User: What is the target?

Reply: It is a YlxR family protein from Demequina, possibly just one domain of it, and the binder is a nanobody. The structures and outcomes here are all computed predictions, with no experimental measurement behind them.

User: These are the sequences, each numbered consecutively from its first residue.

Target: MTLSSQPLASRTPASDPSGPVRTCVGCRKLDAQSVLMRVVLDGNLVVADLNRSLPGRGAWLHRSDECLATALQRRAFGRAFRAPQADASGITLES

Starting nanobody: QVQLQESGGGLVQAGGSLRLSCAASGNSRLLALMGWYRQAPGKEREFVAAIIRSGGAGYADSVKGRFTISRDNAKNTVYLQMNSLKPEDTAVYYCASGFKKYWGQGTQVTVSS

Here is the predicted structure of the unmutated complex.
């Protein structure tokens, strides 16, 4: 049973339930920006932008070990940043 | 492993300025993203500002234009210049790194009217 007046917003319990959606670079599925982690590139280092406040090109990732592992295996950060030397080995998920 | 030590807090009148410092040591990858958070009595800890090694900085809306975060990578020290202080800025200010895994003990900032 679907609620026609509440499409994607009801899936996001964040402070803005109708906020933008982004594609996870790991699993390639859409989800609300509020449940994804933004990352940015600092030199060659991929850095988590925990408060979505840092400038620059962003990429988005589910806060899950599976999506992080998939992104690393597929070299998704290098593609997302157009930076083949991107180093995401230091990314750890918030507990 | 990371160690963080804040300093520079104190009592200041509204409209005044303070400069906080956060001396950091430890694993350099864990110091790439550093930031300031604050907690007023009875409130949740809230984001203030963050900075990466290249100098890119981000701010909470409530402090934009008044606070400036900066860093000296040679000294592993992050600064928060706080101008035009308001009583609402009264809080314990915490330095953080390692995706909010490591925190200092905090420094009190009190802004009197």
């Amino acid at each position: 049973m679907t609620l026609s007046s509440q499409p994607l917003a009801s899936r996001t319990p964040a402070s803005d339930p109708s906020g933008p959606v982004r594609t996870c670079v790991g699993c390639r599925k859409l989800d609300a920006q509020s449940v994804l982690m933004r990352v940015v590139l600092d030199g060659n280092l991929v850095v988590a932008d925990l408060n979505r406040s840092l400038p620059g090109r962003g990429a988005w990732l589910h806060r899950s070990d599976e999506c992080l592992a998939t992104a690393l295996q597929r070299r998704a950060f290098g593609r997302a940043f157009r930076a083949p030397q991107a180093d995401a080995s230091g990314i750890t998920l918030e507990s | 492993q990371v160690q963080l030590q804040e300093s520079g807090g104190g009592l200041v009148q509204a409209g005044g300025s303070l400069r906080l410092s956060c001396a950091a040591s430890g694993n350099s990858r864990l110091l790439a993203l550093m930031g300031w958070y604050r907690q007023a009595p009875g409130k949740e800890r809230e984001f203030v500002a963050a900075i990466i090694r290249s100098g890119g900085a981000g701010y909470a809306d409530s402090v934009k234009g008044r606070f400036t975060i900066s860093r000296d990578n040679a000294k592993n020290t992050v600064y928060l210049q706080m101008n035009s202080l308001k009583p609402e800025d009264t809080a314990v200010y915490y330095c953080a790194s390692g995706f909010k895994k490591y925190w200092g003990q905090g420094t009190q900032v009190t802004v009197s009217s």

Where does the nanobody sit?

Reply: It covers target strand residues D42, V47 and A48, along with loops around L50 to L54 and I91 to T92. The binder's CDR2 meets target D42, its CDR3 lies by target L50, and its framework residues Y37 and F47 reach target N51. This design is the first baseline.

User: What does S54N+G56L do? In CDR2, S54 hydrogen-bonds to target D42 through backbone and side chain, while G56 grazes target L54 and P55.

Reply: Predicted affinity falls, so the baseline stays. The variant has no reliable modelled placement. Larger side chains may disturb this turn, but either replacement could be responsible.

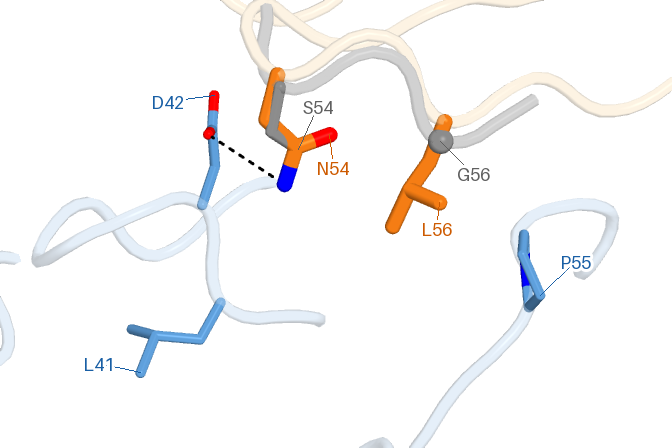
S54N+G56L near target L41, D42 and P55, with old side chains in gray, new ones in orange and target residues in blue. Each close-up shows one of several predicted models, with close polar atoms joined by dashes; the text goes by what most predictions agree on, which may be fewer bonds.

User: And R29Y+F99I? R29 in CDR1 forms a salt bridge with target D87 and a hydrogen bond with target S89. F99 in CDR3 rests against target A48, L50, I91 and T92.

Reply: This is a better predicted binder and becomes the baseline. Y29 finds no consistent partner, and I99 touches target L50 and E94. Those contacts do not explain the gain, and neither replacement can be credited alone.

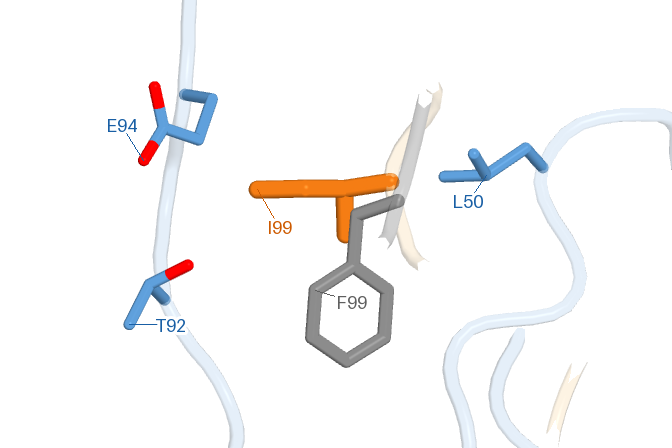
F99I beside target L50, T92 and E94, with the old binder superimposed on the new pose.

User: What about I99Q, replacing the isoleucine that lies against target L50 and E94?

Reply: Predicted affinity rises sharply, and Q99 is carried forward. It contacts target A48 and hydrogen-bonds to both the backbone and side chain of target T92. Its amide probably satisfies polar groups that a hydrocarbon side chain can only cover.

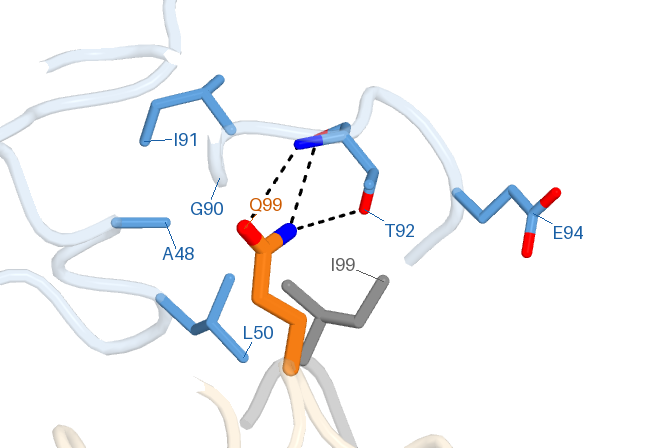
I99Q among target A48, L50, G90, I91, T92 and E94.

User: How does A57I+Q99S fare? A57 in CDR2 brushes target S53, L54 and P55, and Q99 has those bonds to target T92.

Reply: Predicted binding is much weaker, so the baseline holds. I57 remains peripheral. S99 touches target L50 but makes no bonds to T92, and a new salt bridge from binder K100 to target E94 does not compensate. Serine is probably too short to stand in for glutamine, though I57 may contribute.

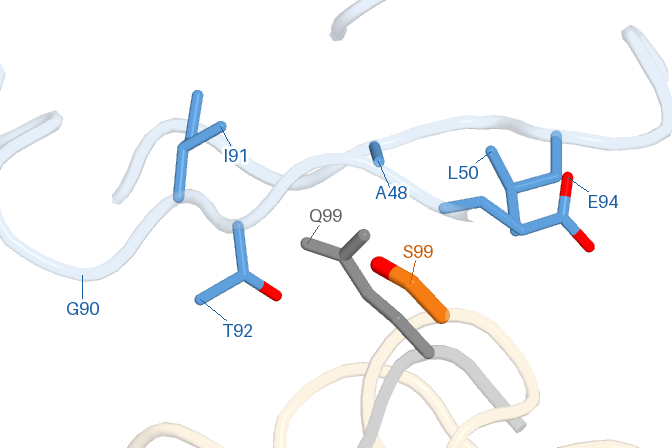
Q99S with target A48, L50, G90, I91, T92 and E94.

User: What happens with R53L+A57S? Binder R53 bonds to target D42 through its backbone, and A57 sits at the edge of target S53 to P55.

Reply: Predicted affinity is essentially unchanged, and neither replacement is kept. L53 makes the same backbone bond, which needs no particular side chain, and S57 stays at the margin.

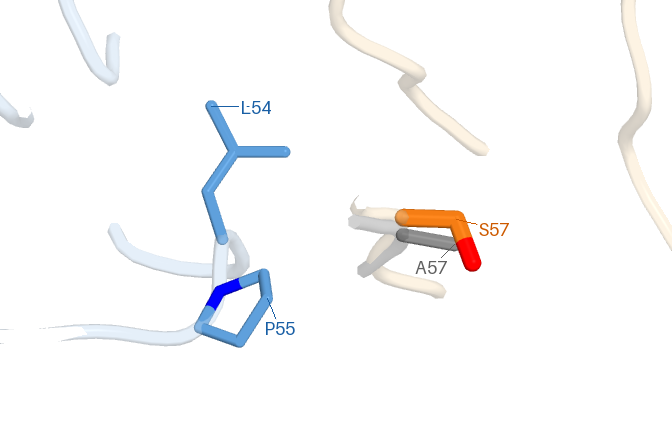
A57S next to target L54 and P55.

User: And G58H? This CDR2 glycine only skims target S53 and L54.

Reply: It is predicted to weaken binding greatly and is dropped. The variant does not settle into a dependable pose. Glycine may leave room for the target loop or permit a backbone shape that histidine disfavors, so light contact need not mean free space.

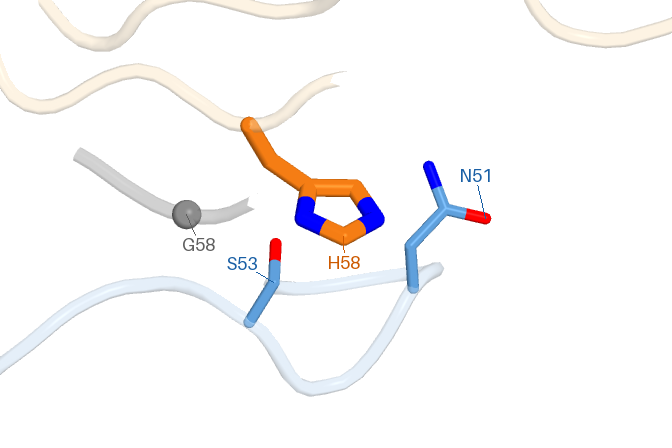
G58H near target N51 and S53.

User: What does I52V do, where the CDR2 isoleucine leans on target D42 and L54?

Reply: The modelled interface is about as good as before, and the baseline keeps I52. Valine reaches the same residues, suggesting that the extra carbon adds little.

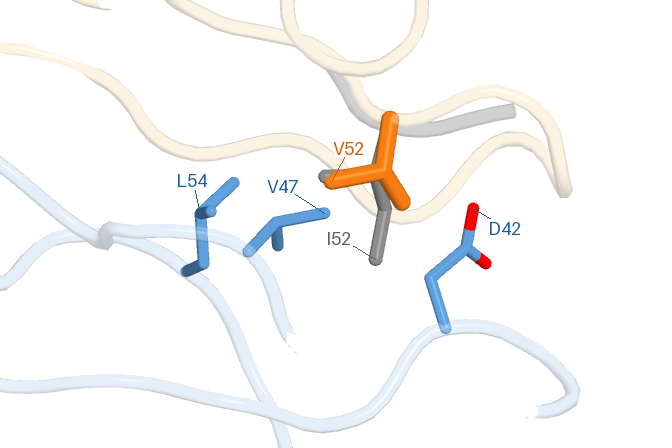
I52V among target D42, V47 and L54.

User: What about L33Y? The CDR1 leucine contacts target V47.

Reply: Predicted binding holds level, so L33 stays. Y33 spreads over target A48, D49, L50 and L54 and hydrogen-bonds to target N51. Binder Y29 also picks up target L45, and Q99 picks up target L50. The ring gives up V47, however, and may simply trade one fit for another.

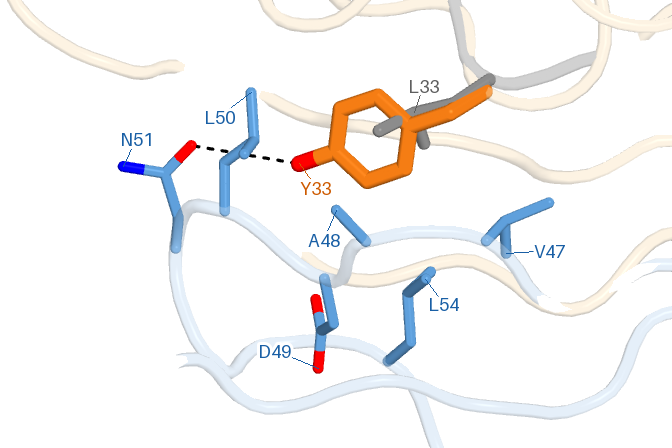
L33Y with target V47, A48, D49, L50, N51 and L54.

User: How about S54L+G56N? S54 has its hydrogen bonds to target D42, and G56 lies lightly by target L54 and P55.

Reply: The modelled interface deteriorates, leaving the baseline in place. L54 on the binder keeps the backbone bond and presses against target D42, while N56 meets target P55. Exchanging a hydroxyl for hydrocarbon beside a carboxylate is plausibly costly, but so is losing the glycine.

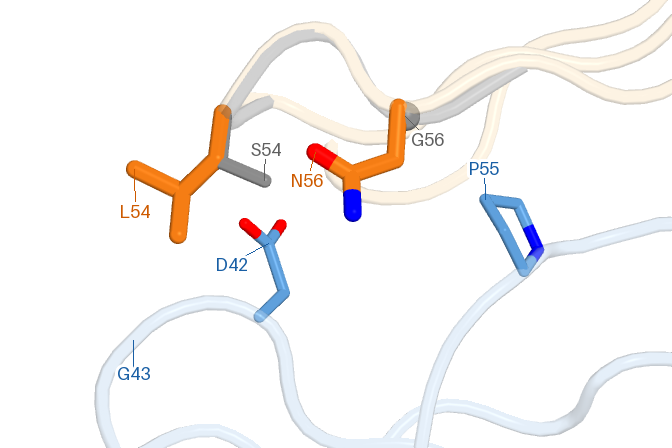
S54L+G56N beside target D42, G43 and P55.

User: What does Q99F do? It restores the original ring in place of the glutamine that touches target A48 and bonds to target T92.

Reply: Predicted affinity falls steeply, so Q99 stays. F99 covers target A48, L50, G90 and I91 but makes no hydrogen bonds. As with isoleucine, hydrophobic contact seems a poor substitute for pairing with T92.

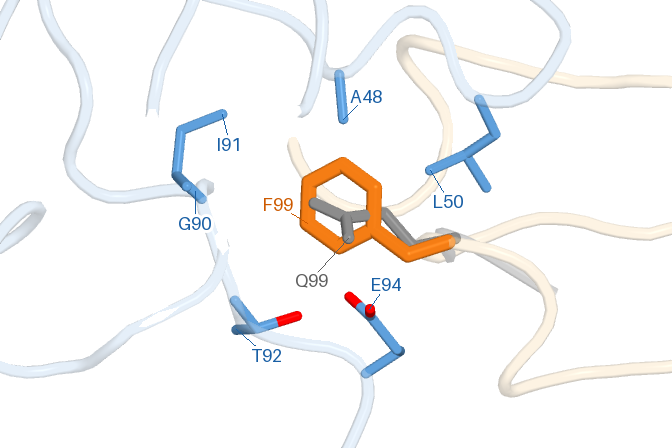
Q99F among target A48, L50, G90, I91, T92 and E94.

User: And S54D+G58Q, changing the serine bonded to target D42 and the glycine beside target S53 and L54?

Reply: This is a far poorer predicted binder and is set aside. Its position on the target is uncertain. D54 could repel target D42, and Q58 could cause the same trouble as histidine, but their effects cannot be separated.

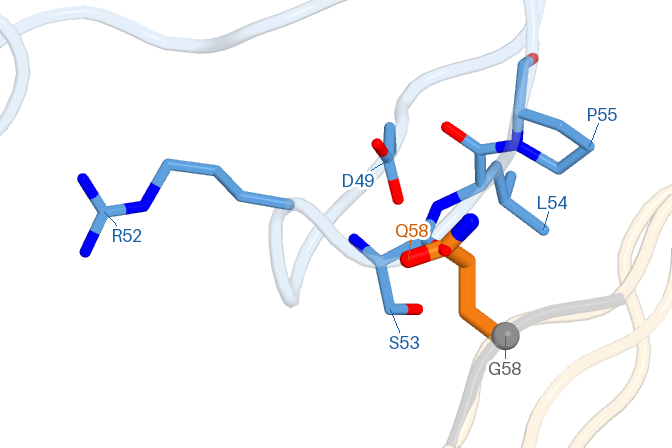
G58Q near target D49, R52, S53, L54 and P55, with the variant superimposed on the earlier design's pose.

User: What happens with G58T+Y59N? G58 skirts target S53 and L54, and its neighbor Y59 just reaches target S53.

Reply: Predicted binding is again much weaker, with no trustworthy pose, and the baseline is unchanged. This fits a need for glycine at 58, although losing Y59 may also matter.

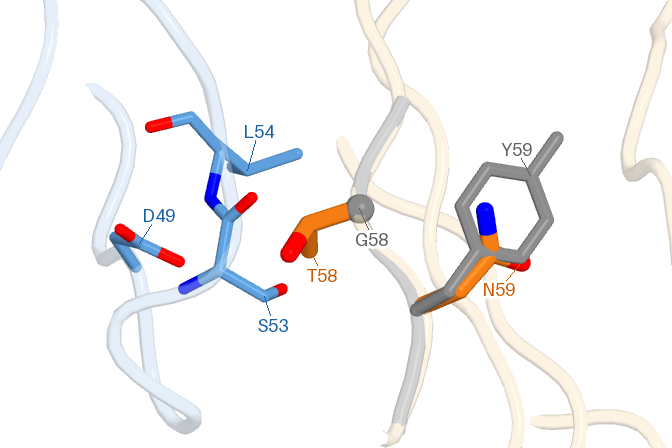
G58T+Y59N near target D49, S53 and L54, with the variant overlaid on the earlier design's pose.

User: What about I52V+G56Y? I52 contacts target D42 and L54, and G56 grazes target L54 and P55.

Reply: The modelled interface deteriorates badly, so neither is adopted. V52 keeps its partners, and Y56 rests on target P55. Since I52V alone is neutral, G56Y is the likely cause, perhaps because the turn needs glycine's flexibility.

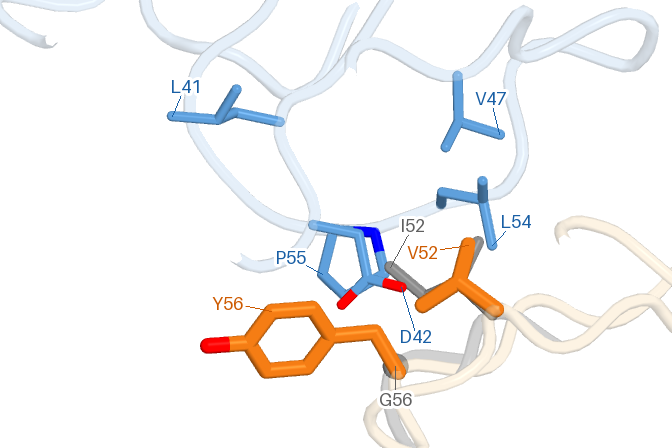
I52V+G56Y with target L41, D42, V47, L54 and P55.

User: How does K100L fare? The CDR3 lysine lies along target L50.

Reply: Predicted affinity hardly moves, and K100 is retained. Leucine touches the same residue, suggesting that lysine contributes here through its carbon chain more than its charge.

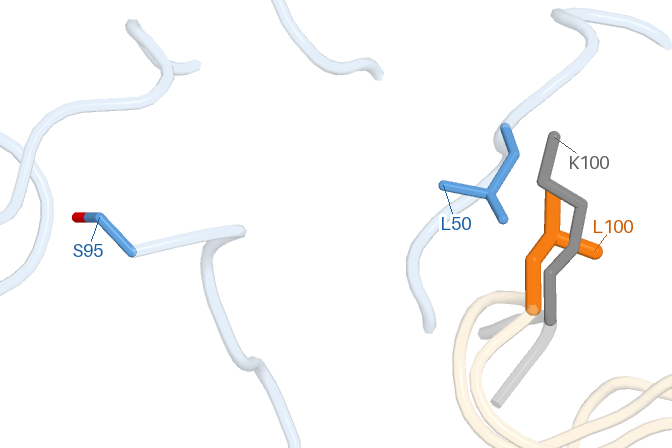
K100L beside target L50 and S95.

User: And A50I+S54T? Binder A50 in CDR2 is in faint contact with target S53 and L54, and S54 bonds to target D42.

Reply: The pair is predicted to weaken binding substantially and is not kept. I50 now presses on target L54, T54 preserves the hydrogen bonds while adding contact with target D42, and binder Y29 reaches target L45. No lost bond accounts for the result, though either branched side chain might crowd a close fit.

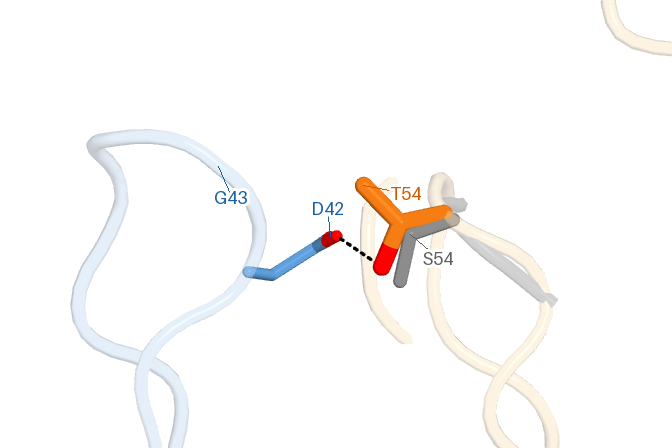
S54T next to target D42 and G43.

User: What does L33V do, shortening the leucine against target V47?

Reply: Predicted binding is stronger, and this variant becomes the baseline. V33 still touches target V47, while binder Q99 loses its bond to the side chain of target T92 but keeps the one to its backbone. Valine may seat more comfortably, but the contacts do not explain the gain, and the neutral tyrosine argues against a simple size rule.

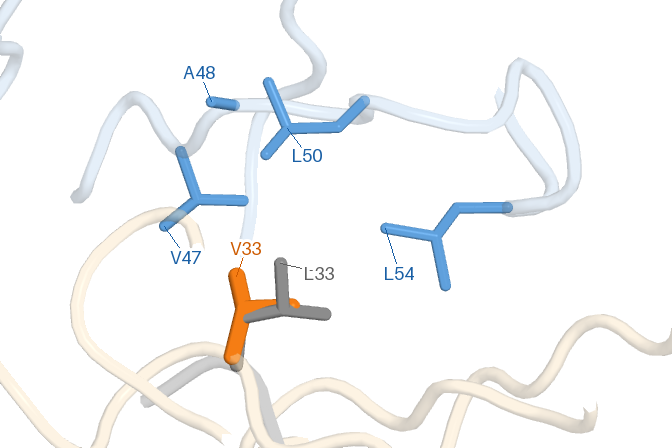
L33V among target V47, A48, L50 and L54.

User: What about I51M+S54N? I51 in CDR2 only brushes target L54, and S54 is hydrogen-bonded to target D42.

Reply: Predicted affinity falls, so the baseline stands. M51 stays marginal, and N54 keeps the bonds while lying closer against target D42. The contacts leave the cause unclear, and either replacement could subtly reshape CDR2.

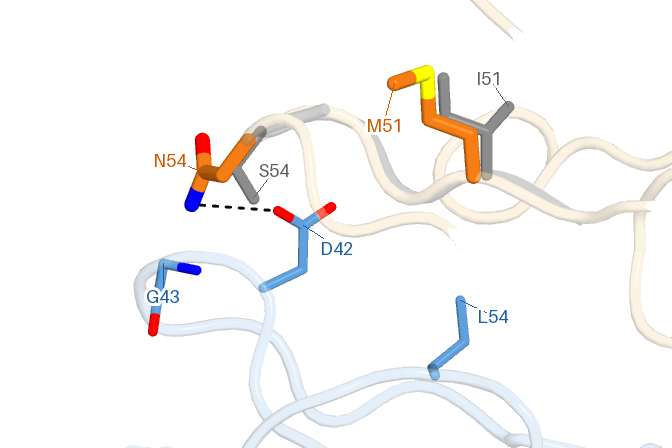
I51M+S54N with target D42, G43 and L54.

User: Which design is best overall?

Reply: It carries R29Y+L33V+F99Q relative to the start, and is a far better predicted binder with a confidently modelled interface.

Its sequence is: QVQLQESGGGLVQAGGSLRLSCAASGNSYLLAVMGWYRQAPGKEREFVAAIIRSGGAGYADSVKGRFTISRDNAKNTVYLQMNSLKPEDTAVYYCASGQKKYWGQGTQVTVSS

In this complex, binder Y29 lies against target L45 and G90 and hydrogen-bonds to the target backbone at V46, G90 and I91. These contacts are absent when it first appears, and no variant isolates its contribution.

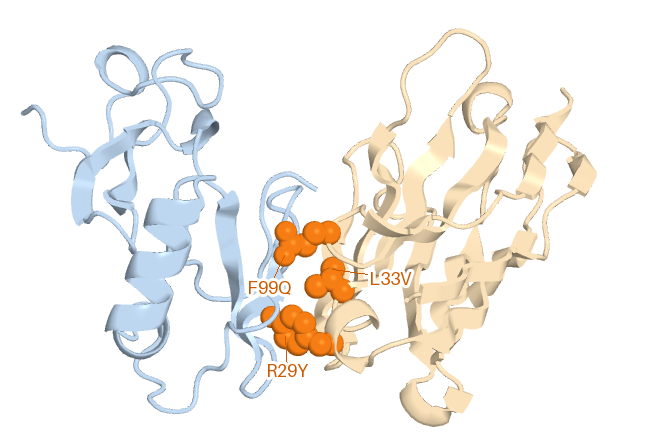
The whole final complex, with the target in pale blue, the binder in pale orange and side chains that differ from the start as orange spheres.

User: So what does this target want from a binder?

Reply: The predictions most clearly favor glutamine at binder position 99, reaching the backbone of target T92, over isoleucine or phenylalanine. They also favor valine at 33 against target V47, with tyrosine at 29 along the neighboring target backbone. Framework Y37 bonds to target N51 and F47 covers target N51 and S53, though neither is varied.

In CDR2, the predictions favor isoleucine or valine at 52 against target L54, and backbone bonds from 53 and 54 to target D42. Serine is the safest choice at 54, although its replacements all come paired with others. Position 100 accepts lysine or leucine against target L50.

The main things to avoid are replacing G58, probably replacing G56, and adding CDR2 bulk just to gain contact. On this target, the predictions favor a compact loop and well-placed hydrogen bonds.